# A nanobody against a DUF6894 domain protein

The starting design was a 121-residue nanobody that sat across the strands, an acidic loop and a helix of its target, a DUF6894 domain-containing protein from the Rhizobium/Agrobacterium group. All structures and binding outcomes here were computed predictions, with nothing measured experimentally.

Target sequence: MTRYFFQIRRGGVTITDEEGDEFDSIDEAHANAIRAVRELLAARIKNGAMILDEHMEIRDETGALVVAVSFHDVIKRHLGR

Starting nanobody: QVQLVESGGGLVQAGDSLRLSCAASGLLIDIVSLGWFRQAPGREREFVASINWRGRTSYGTDSVKGRFAISRDNAKNTMYLQMNSLKPEDTAVYYCAARVGSKPGGPYDYWGQGTQVTVSS

Here is the predicted structure of the unmutated complex.
Amino acid sequence: MTRYFFQIRRGGVTITDEEGDEFDSIDEAHANAIRAVRELLAARIKNGAMILDEHMEIRDETGALVVAVSFHDVIKRHLGR
Amino acid sequence: QVQLVESGGGLVQAGDSLRLSCAASGLLIDIVSLGWFRQAPGREREFVASINWRGRTSYGTDSVKGRFAISRDNAKNTMYLQMNSLKPEDTAVYYCAARVGSKPGGPYDYWGQGTQVTVSS
Repeated sequence: MTRYFFQIRRGGVTITDEEGDEFDSIDEAHANAIRAVRELLAARIKNGAMILDEHMEIRDETGALVVAVSFHDVIKRHLGR
Repeated sequence: QVQLVESGGGLVQAGDSLRLSCAASGLLIDIVSLGWFRQAPGREREFVASINWRGRTSYGTDSVKGRFAISRDNAKNTMYLQMNSLKPEDTAVYYCAARVGSKPGGPYDYWGQGTQVTVSS
């Protein structure tokens, strides 16, 4: 179990996750982050809000960036080629 | 611009329940920290409950924690406070507030105008 922290960057603003959550692996944390982004995007579609240039950052206990999930990239996965 | 509007207050008897709503406009609540505060006449504003974007909650006192539940509905851009087993000491104006940005314990950026809750014995 390793503790990871999910923070969101929206423009110049950072929204922190001070408690974090424990995961068996970074792969599990990354999958969780993608699902969280999908839930946020779904709510924005329902309330008619714009999807902005945002990233969900996964950081470890030292504060180091491990991986980032782009909101735009999550949407792009559902677009055809 | 940003507005937070509380509703659901009123006059109730001890032991009753109320649900307060905080509707936001001009601000997406989905990734901000949200909170409820209350102020009785002649007293300082008191922290009641908060919820962050991950859904983690915090409560001001043990009495509140056992009786009140904060929640949010991002699709409706609305936060709620369910208040159960109300007591006369819960009588106050209840304010919702939102904090954009990162630091816990920092000042809330936006405040509603408040809704009165009165609990008679």

Residues are numbered sequentially along each chain, without an antibody numbering scheme. The nanobody's CDR1 loop met the target's helix at Leu40 and Arg44. In CDR2, Trp53 lay against the target's hydrophobic Phe6, Ile8, Ile15 and Met56, while Arg54 and Arg56 faced acidic side chains. CDR3 ran alongside target residues Thr14 to Glu18. Each design was built on and compared with the best so far, called the reference, and every edit was in the nanobody.

## The hydrophobic patch and its rim

Changing Ile31 to Tyr gave a design that ranked worse than the start. This CDR1 isoleucine had rested against the target's Ile8, Arg10, Ile15 and Leu40, and the tyrosine design could not be placed reliably. The larger ring may have been hard to accommodate in this arrangement of the loops.

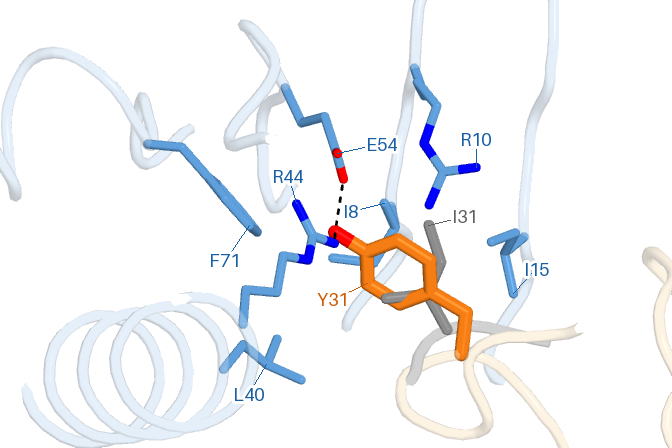
Ile31 to Tyr near target Ile8, Arg10, Ile15 and Leu40, with the old side chain gray, the new one orange and the target's residues blue. Throughout, dashed lines are the polar contacts of just the one model drawn; some don't hold up in repeat predictions, and the text doesn't count them.

The edits Trp53 to Gly and Ser102 to Thr together ranked far worse, leaving the binding position uncertain. Glycine removed the large ring that had covered the target's hydrophobic patch. Threonine added a branch where the CDR3 backbone had hydrogen-bonded to target Thr14. Losing the ring seems the more drastic change, but the edits were not separated.

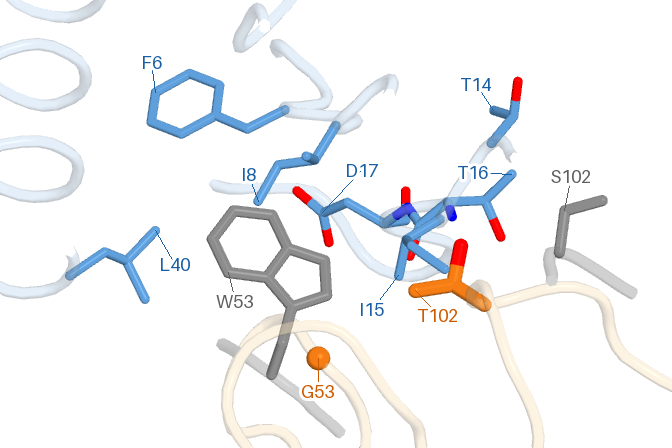
Trp53 to Gly and Ser102 to Thr, laid onto the earlier pose, near target Phe6, Ile8, Thr14 and Ile15.

A design combining Leu28 to Met, Arg54 to Gly and Pro104 to Ile underperformed by a wide margin in silico. Leu28 had touched the target's Arg44 and Ala49, and Pro104 its Glu18. Arg54 had lain against target Phe6 and Asp17 and formed a salt bridge with Asp21, none of which glycine's lone hydrogen could reproduce. No dependable complex emerged to show which loss mattered.

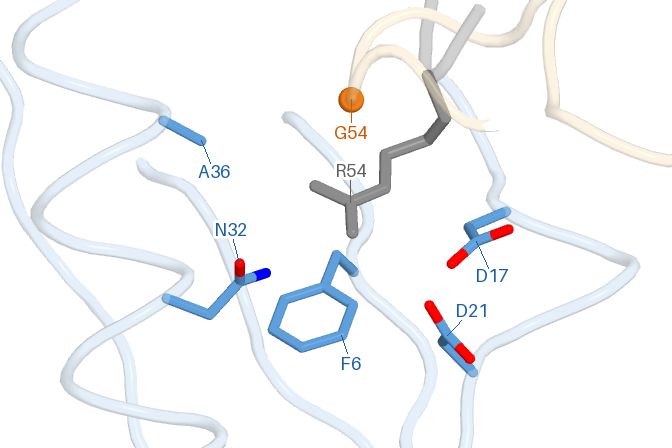
Arg54 to Gly beside target Phe6, Asp17 and Asp21.

On its own, Leu28 to Glu ranked worse. A carboxylate near target Arg44 might look attractive, but the nanobody's Asp30 already paired with that arginine, and the new design had no clear placement. Leucine's nonpolar contact was perhaps more useful than another negative charge.

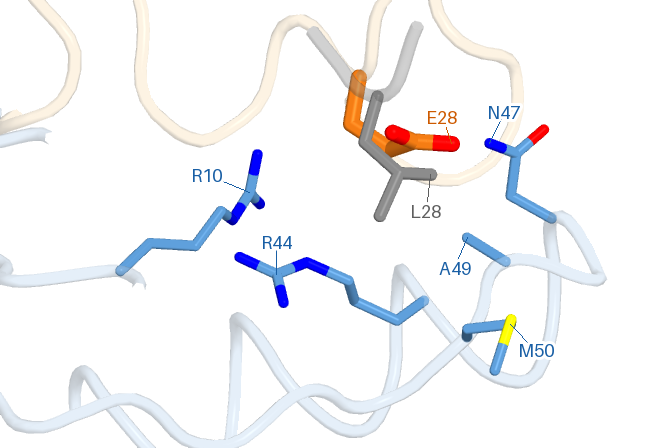
Leu28 to Glu near target Arg44 and Ala49.

Pairing Leu28 to Asp with Gly101 to Trp ranked far worse. Aspartate again put charge in place of nonpolar contact. In CDR3, Gly101 had only grazed target Val13, Thr14 and Ile15, yet glycine can permit a close backbone approach that tryptophan would obstruct. With the pose unresolved, either edit could have been responsible.

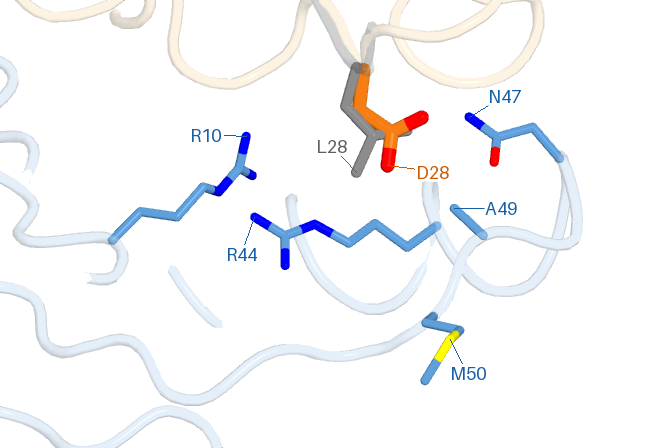
Leu28 to Asp, laid onto the earlier pose, near target Arg44 and Ala49.

With Arg56 to Trp and Ser102 to Arg, the design underperformed heavily in silico and found no convincing fit. Arg56 had formed salt bridges with the target's Asp17, Glu19 and Asp21, which a neutral ring cannot do. Arginine at 102 also put a long side chain where serine had sat close to the target backbone.

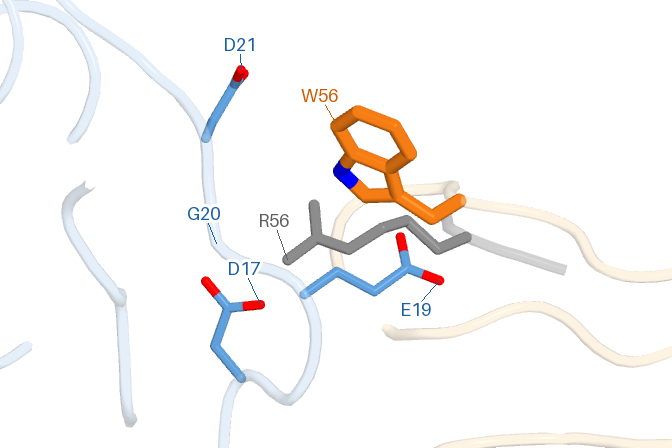
Arg56 to Trp facing target Asp17, Glu19 and Asp21.

The combination of Leu28 to Phe, Ile31 to His and Gly101 to Leu ranked far worse. It put rings in place of aliphatic CDR1 side chains that had met the target's Arg44 and Leu40, and added bulk near its Thr14. Crowding was plausible, although the predicted placement was too uncertain to confirm it.

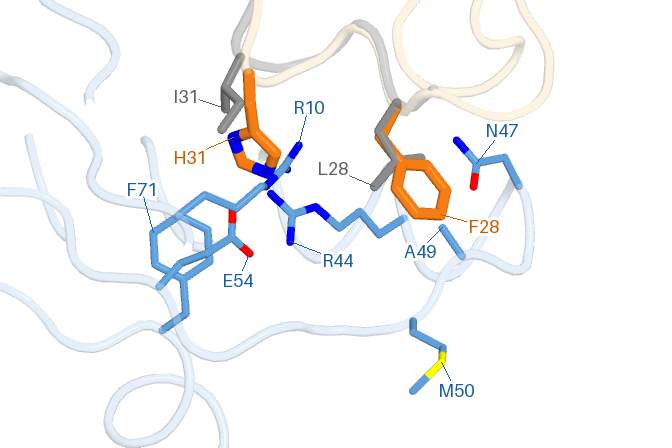
Ile31 to His and Leu28 to Phe, laid onto the earlier pose, near target Arg10, Arg44 and Ala49.

## Around the target's Phe6 and acidic loop

The single edit Arg54 to Tyr ranked far better and became the reference. Tyrosine gave up the salt bridge to target Asp21 but kept contact with Phe6 and Asp17. It also hydrogen-bonded to the target's Asp17 and Gly20 backbone, while its own backbone bonded to target Asn32. A ring with a polar tip appeared to suit this boundary between hydrophobic and acidic surfaces. Nearby, the nanobody's Trp53 exchanged its hydrogen bond to the target's Thr16 backbone for one to the Phe6 backbone.

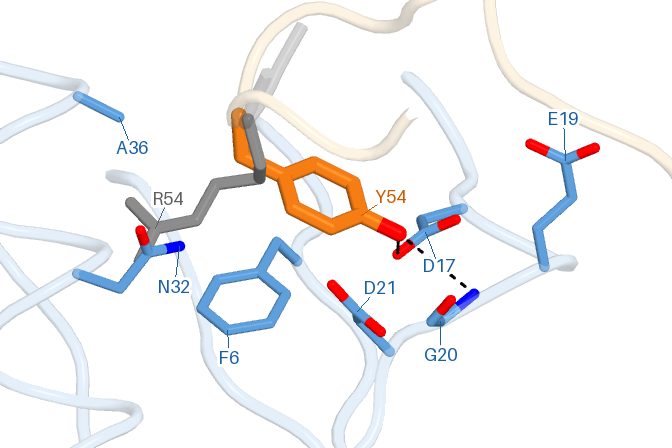
Arg54 to Tyr, with the old nanobody laid onto the new pose, near target Phe6, Asp17, Gly20 and Asn32.

In CDR3, Lys103 to Arg underperformed the new reference in silico. Both side chains were positive and both lay against target Glu18, but the neighboring Ser102 lost its hydrogen bond to target Asp17. The cost may have come from a small disturbance of the loop.

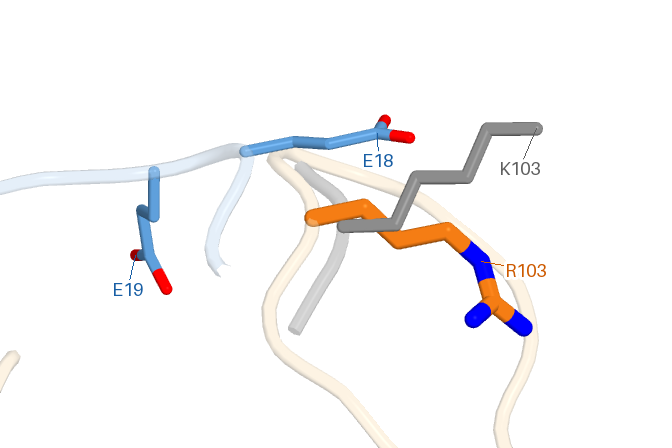
Lys103 to Arg beside target Glu18 and Glu19.

Making Trp53 to Leu, Tyr54 to Leu and Ser102 to Tyr together produced a far worse ranking and no trustworthy pose. The leucines kept hydrophobic character but lacked the rings' breadth and hydrogen-bonding groups. Tyrosine at 102 added bulk where serine, in this reference, bonded to the target's Asp17 and the backbone of Thr16 and Glu18.

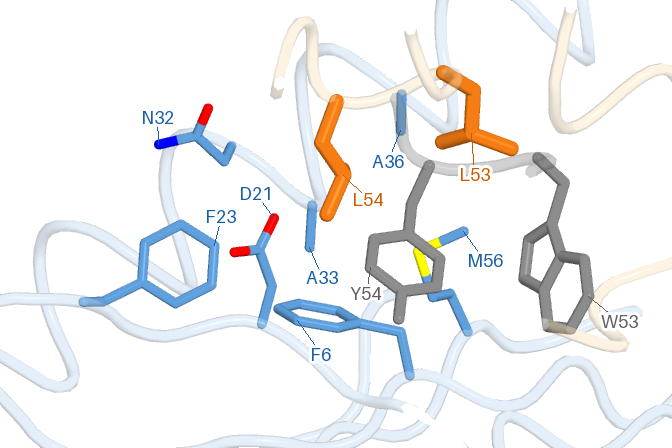
Tyr54 to Leu and Trp53 to Leu near target Phe6, Ala36 and Met56.

## The helix face and neighboring loops

A design carrying Ile31 to Tyr, Gly55 to Leu and Pro104 to Asn outperformed the reference in silico, and all three edits were kept. Ile31 had been touching target Arg10 and Ile15, whereas Tyr31 lay against Ile8, Ile15 and Leu40 and hydrogen-bonded to the target's Arg44 and Glu54. Leu55 reached target Arg35, Ala36 and Glu39 on the helix, where glycine had made no lasting contact. Asn104 gave up proline's contacts with target Glu18 and Glu19, and the nanobody's Arg56 gained a salt bridge to target Asp21.

No single edit can take the credit. Tyr31 alone had ranked worse in the starting design, so its value may have depended on Tyr54 or on the accompanying edits.

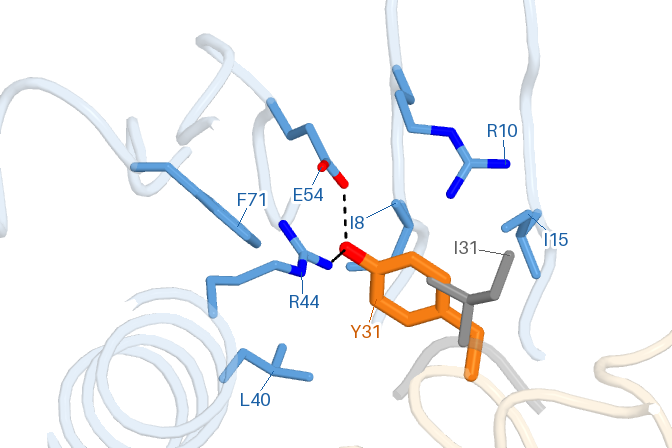
Ile31 to Tyr among target Ile8, Ile15, Leu40, Arg44 and Glu54.

Applied to this reference, Lys103 to Arg ranked about the same and was not kept. Arginine touched target Glu18, where lysine now had no persistent contact, and the nanobody's Ser102 gained a hydrogen bond to the target's Glu19 backbone. Extra contacts did not translate into stronger predicted binding.

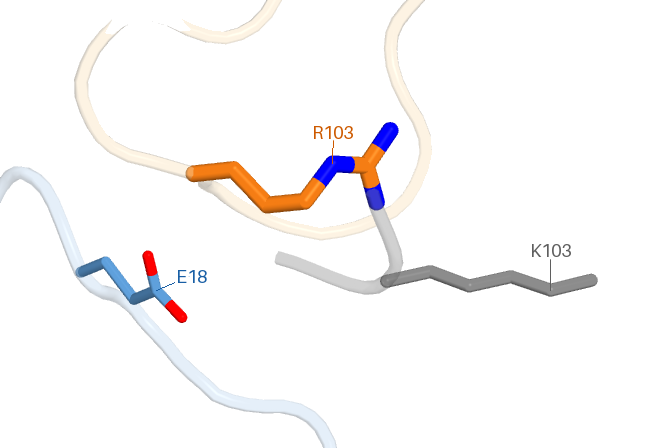
Lys103 to Arg, with the old nanobody laid onto the new pose, beside target Glu18.

Together, Tyr54 to Asn and Ser102 to Asn ranked far worse, and the nanobody's position became uncertain. Asparagine can hydrogen-bond, but it lacks the reach and flat surface with which Tyr54 had met target Phe6, Asp17 and Met56. At 102 it was bulkier than the serine that had bonded to the target's Thr16 backbone.

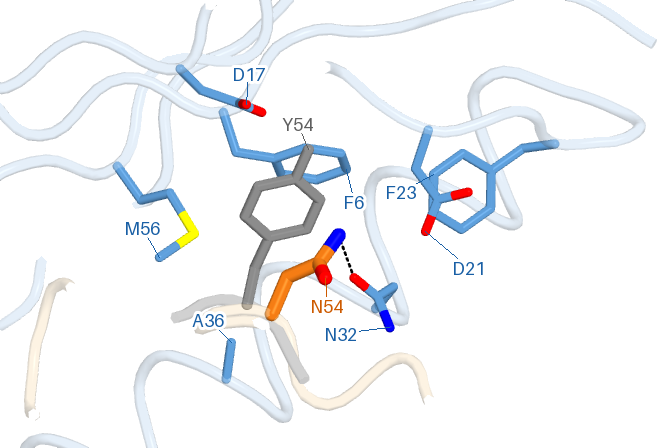
Tyr54 to Asn near target Phe6, Asp17 and Met56.

The pair Leu55 to Met and Arg56 to Asn greatly underperformed in silico. Methionine retained contact with target Ala36 and Glu39 but lost Arg35. Asparagine hydrogen-bonded to target Asp21 and Asn32, giving up arginine's salt bridge to Asp21, its contact with Phe23 and its bond to the Glu22 backbone. In the nanobody framework, Ala75 also lost its backbone bond to target Asn47. Neutral hydrogen bonds may have been a poor substitute for the charge pair, though methionine could have contributed.

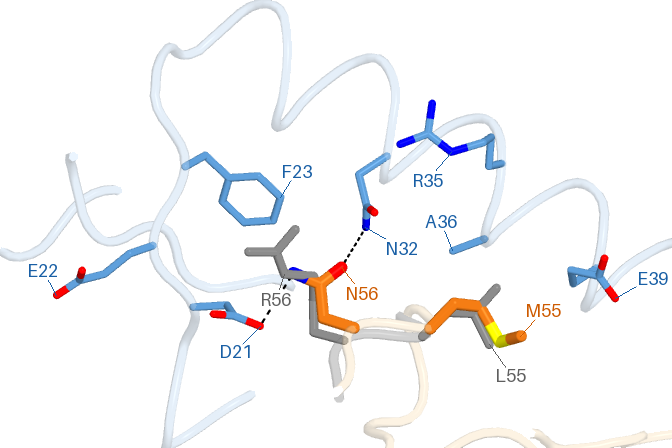
Arg56 to Asn and Leu55 to Met near target Asp21, Phe23, Ala36 and Glu39.

Editing Trp53 to Tyr along with Tyr54 to Ile ranked far worse. Tyr53 contacted target Ile8 and Met56 and bonded to the Phe6 backbone, whereas tryptophan in this reference had rested on Thr16 and Asp17. Ile54 still touched target Phe6 and Met56 but could not hydrogen-bond to Asp17. The pair's lost grip on Asp17 may explain why ample hydrophobic contact was not enough.

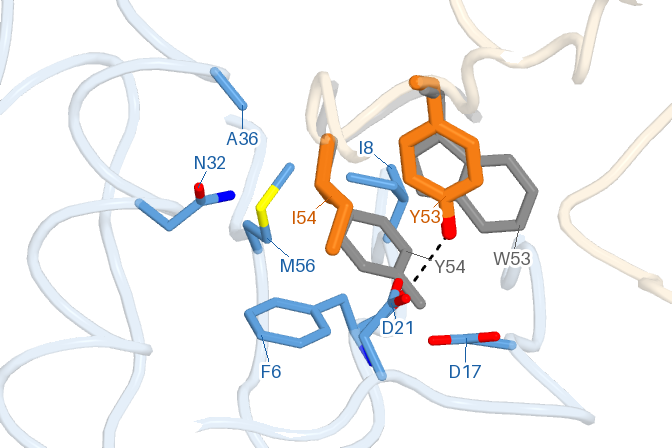
Tyr54 to Ile and Trp53 to Tyr near target Phe6, Ile8, Asp17 and Met56.

## CDR3 and its surroundings

The edits Val32 to Ala in CDR1 and Gly106 to Glu in CDR3 ranked better together, making a new reference. Neither position touched the target consistently before or after, so direct contacts did not explain the gain. The loops may have settled differently: nanobody Val100 gained contact with target Ile15, Ser102 bonded to the Glu19 backbone, and the Asn104 backbone bonded to Glu18. Meanwhile, nanobody Arg99 lost a salt bridge to target Glu19.

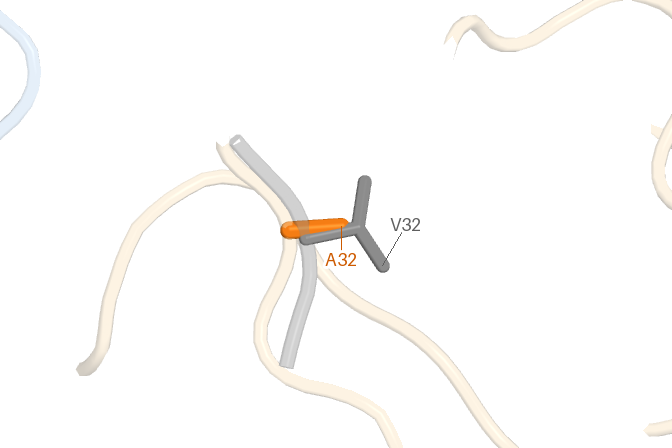
Val32 to Ala, with no target residue close enough to be drawn.

By itself, Ser102 to Arg ranked worse. Serine had hydrogen-bonded to target Asp17 and to the backbone of Thr16, Glu18 and Glu19, while arginine merely brushed Glu18. The nanobody's Val100 and Asn104 also lost their new interactions. Even beside an acidic loop, a small side chain that let the backbones meet appeared more useful than positive charge.

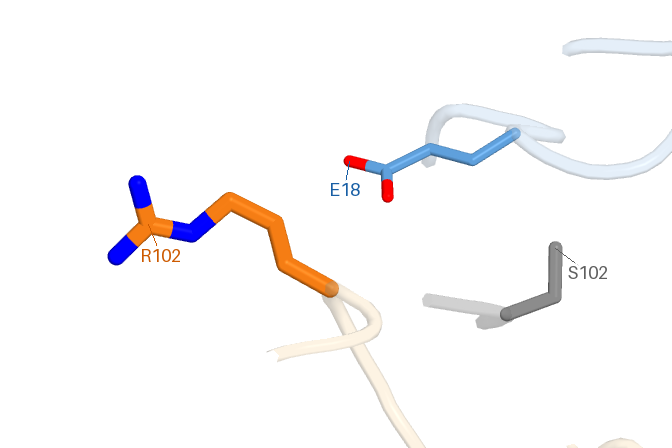
Ser102 to Arg, with the old nanobody laid onto the new pose, beside target Glu18.

A design with Tyr54 to Pro, Gly101 to Arg and Ser102 to Asp ranked far worse, with no reliable binding arrangement. Proline removed the ring that had met target Phe6 and Asp17, and it has no backbone NH to donate a hydrogen bond. Arg101 added bulk near target Ile15 and Thr16, and Asp102 brought negative charge toward the acidic loop. Any of these could have hurt.

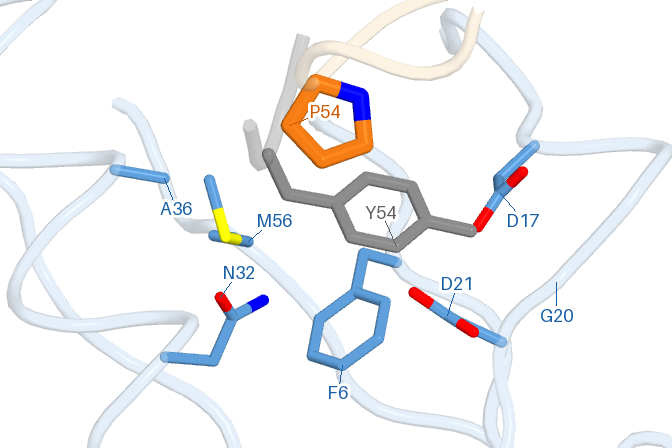
Tyr54 to Pro near target Phe6, Asp17 and Asn32.

## What this target wants from a binder

The best design overall carried Tyr31, Ala32, Tyr54, Leu55, Asn104 and Glu106 as its changes. It ranked far better than the start, and its interface was predicted with confidence.

Final nanobody: QVQLVESGGGLVQAGDSLRLSCAASGLLIDYASLGWFRQAPGREREFVASINWYLRTSYGTDSVKGRFAISRDNAKNTMYLQMNSLKPEDTAVYYCAARVGSKNGEPYDYWGQGTQVTVSS

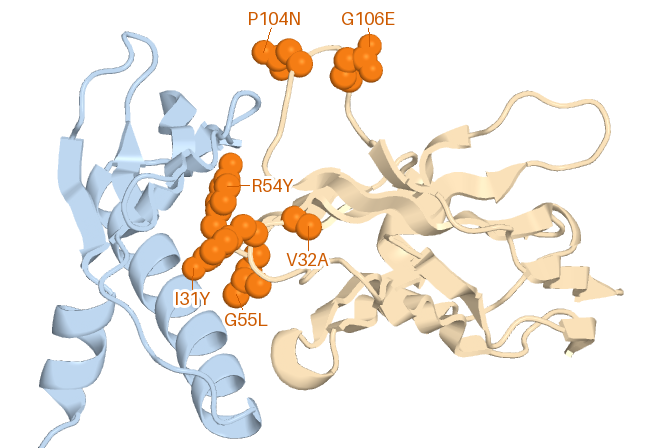
The whole final complex, with the target pale blue, the nanobody pale orange and side chains that differ from the start as orange spheres.

The predictions favored aromatic side chains with hydrogen-bonding groups at the edge of the target's hydrophobic patch. The clearest evidence was for nanobody Tyr54, spanning target Phe6 and Asp17, with Trp53 beside it. In that setting, Tyr31 covered target Ile8, Ile15 and Leu40 while reaching Arg44 and Glu54. Nonpolar Leu55 met the target helix, and the nanobody's charged Asp30 and Arg56 paired with target Arg44 and Asp21, respectively.

Along the target's Thr16 to Glu19 stretch, the predictions favored a close backbone approach, with small, polar Ser102 and neighboring Asn104 supplying hydrogen bonds. They argued against arginine at nanobody position 102 and, in the starting design, glutamate at 28, while arginine at 103 offered no benefit. They also disfavored designs that replaced Trp53 or Tyr54, removed the charge at 56 or enlarged Gly101, although those changes always came with other edits.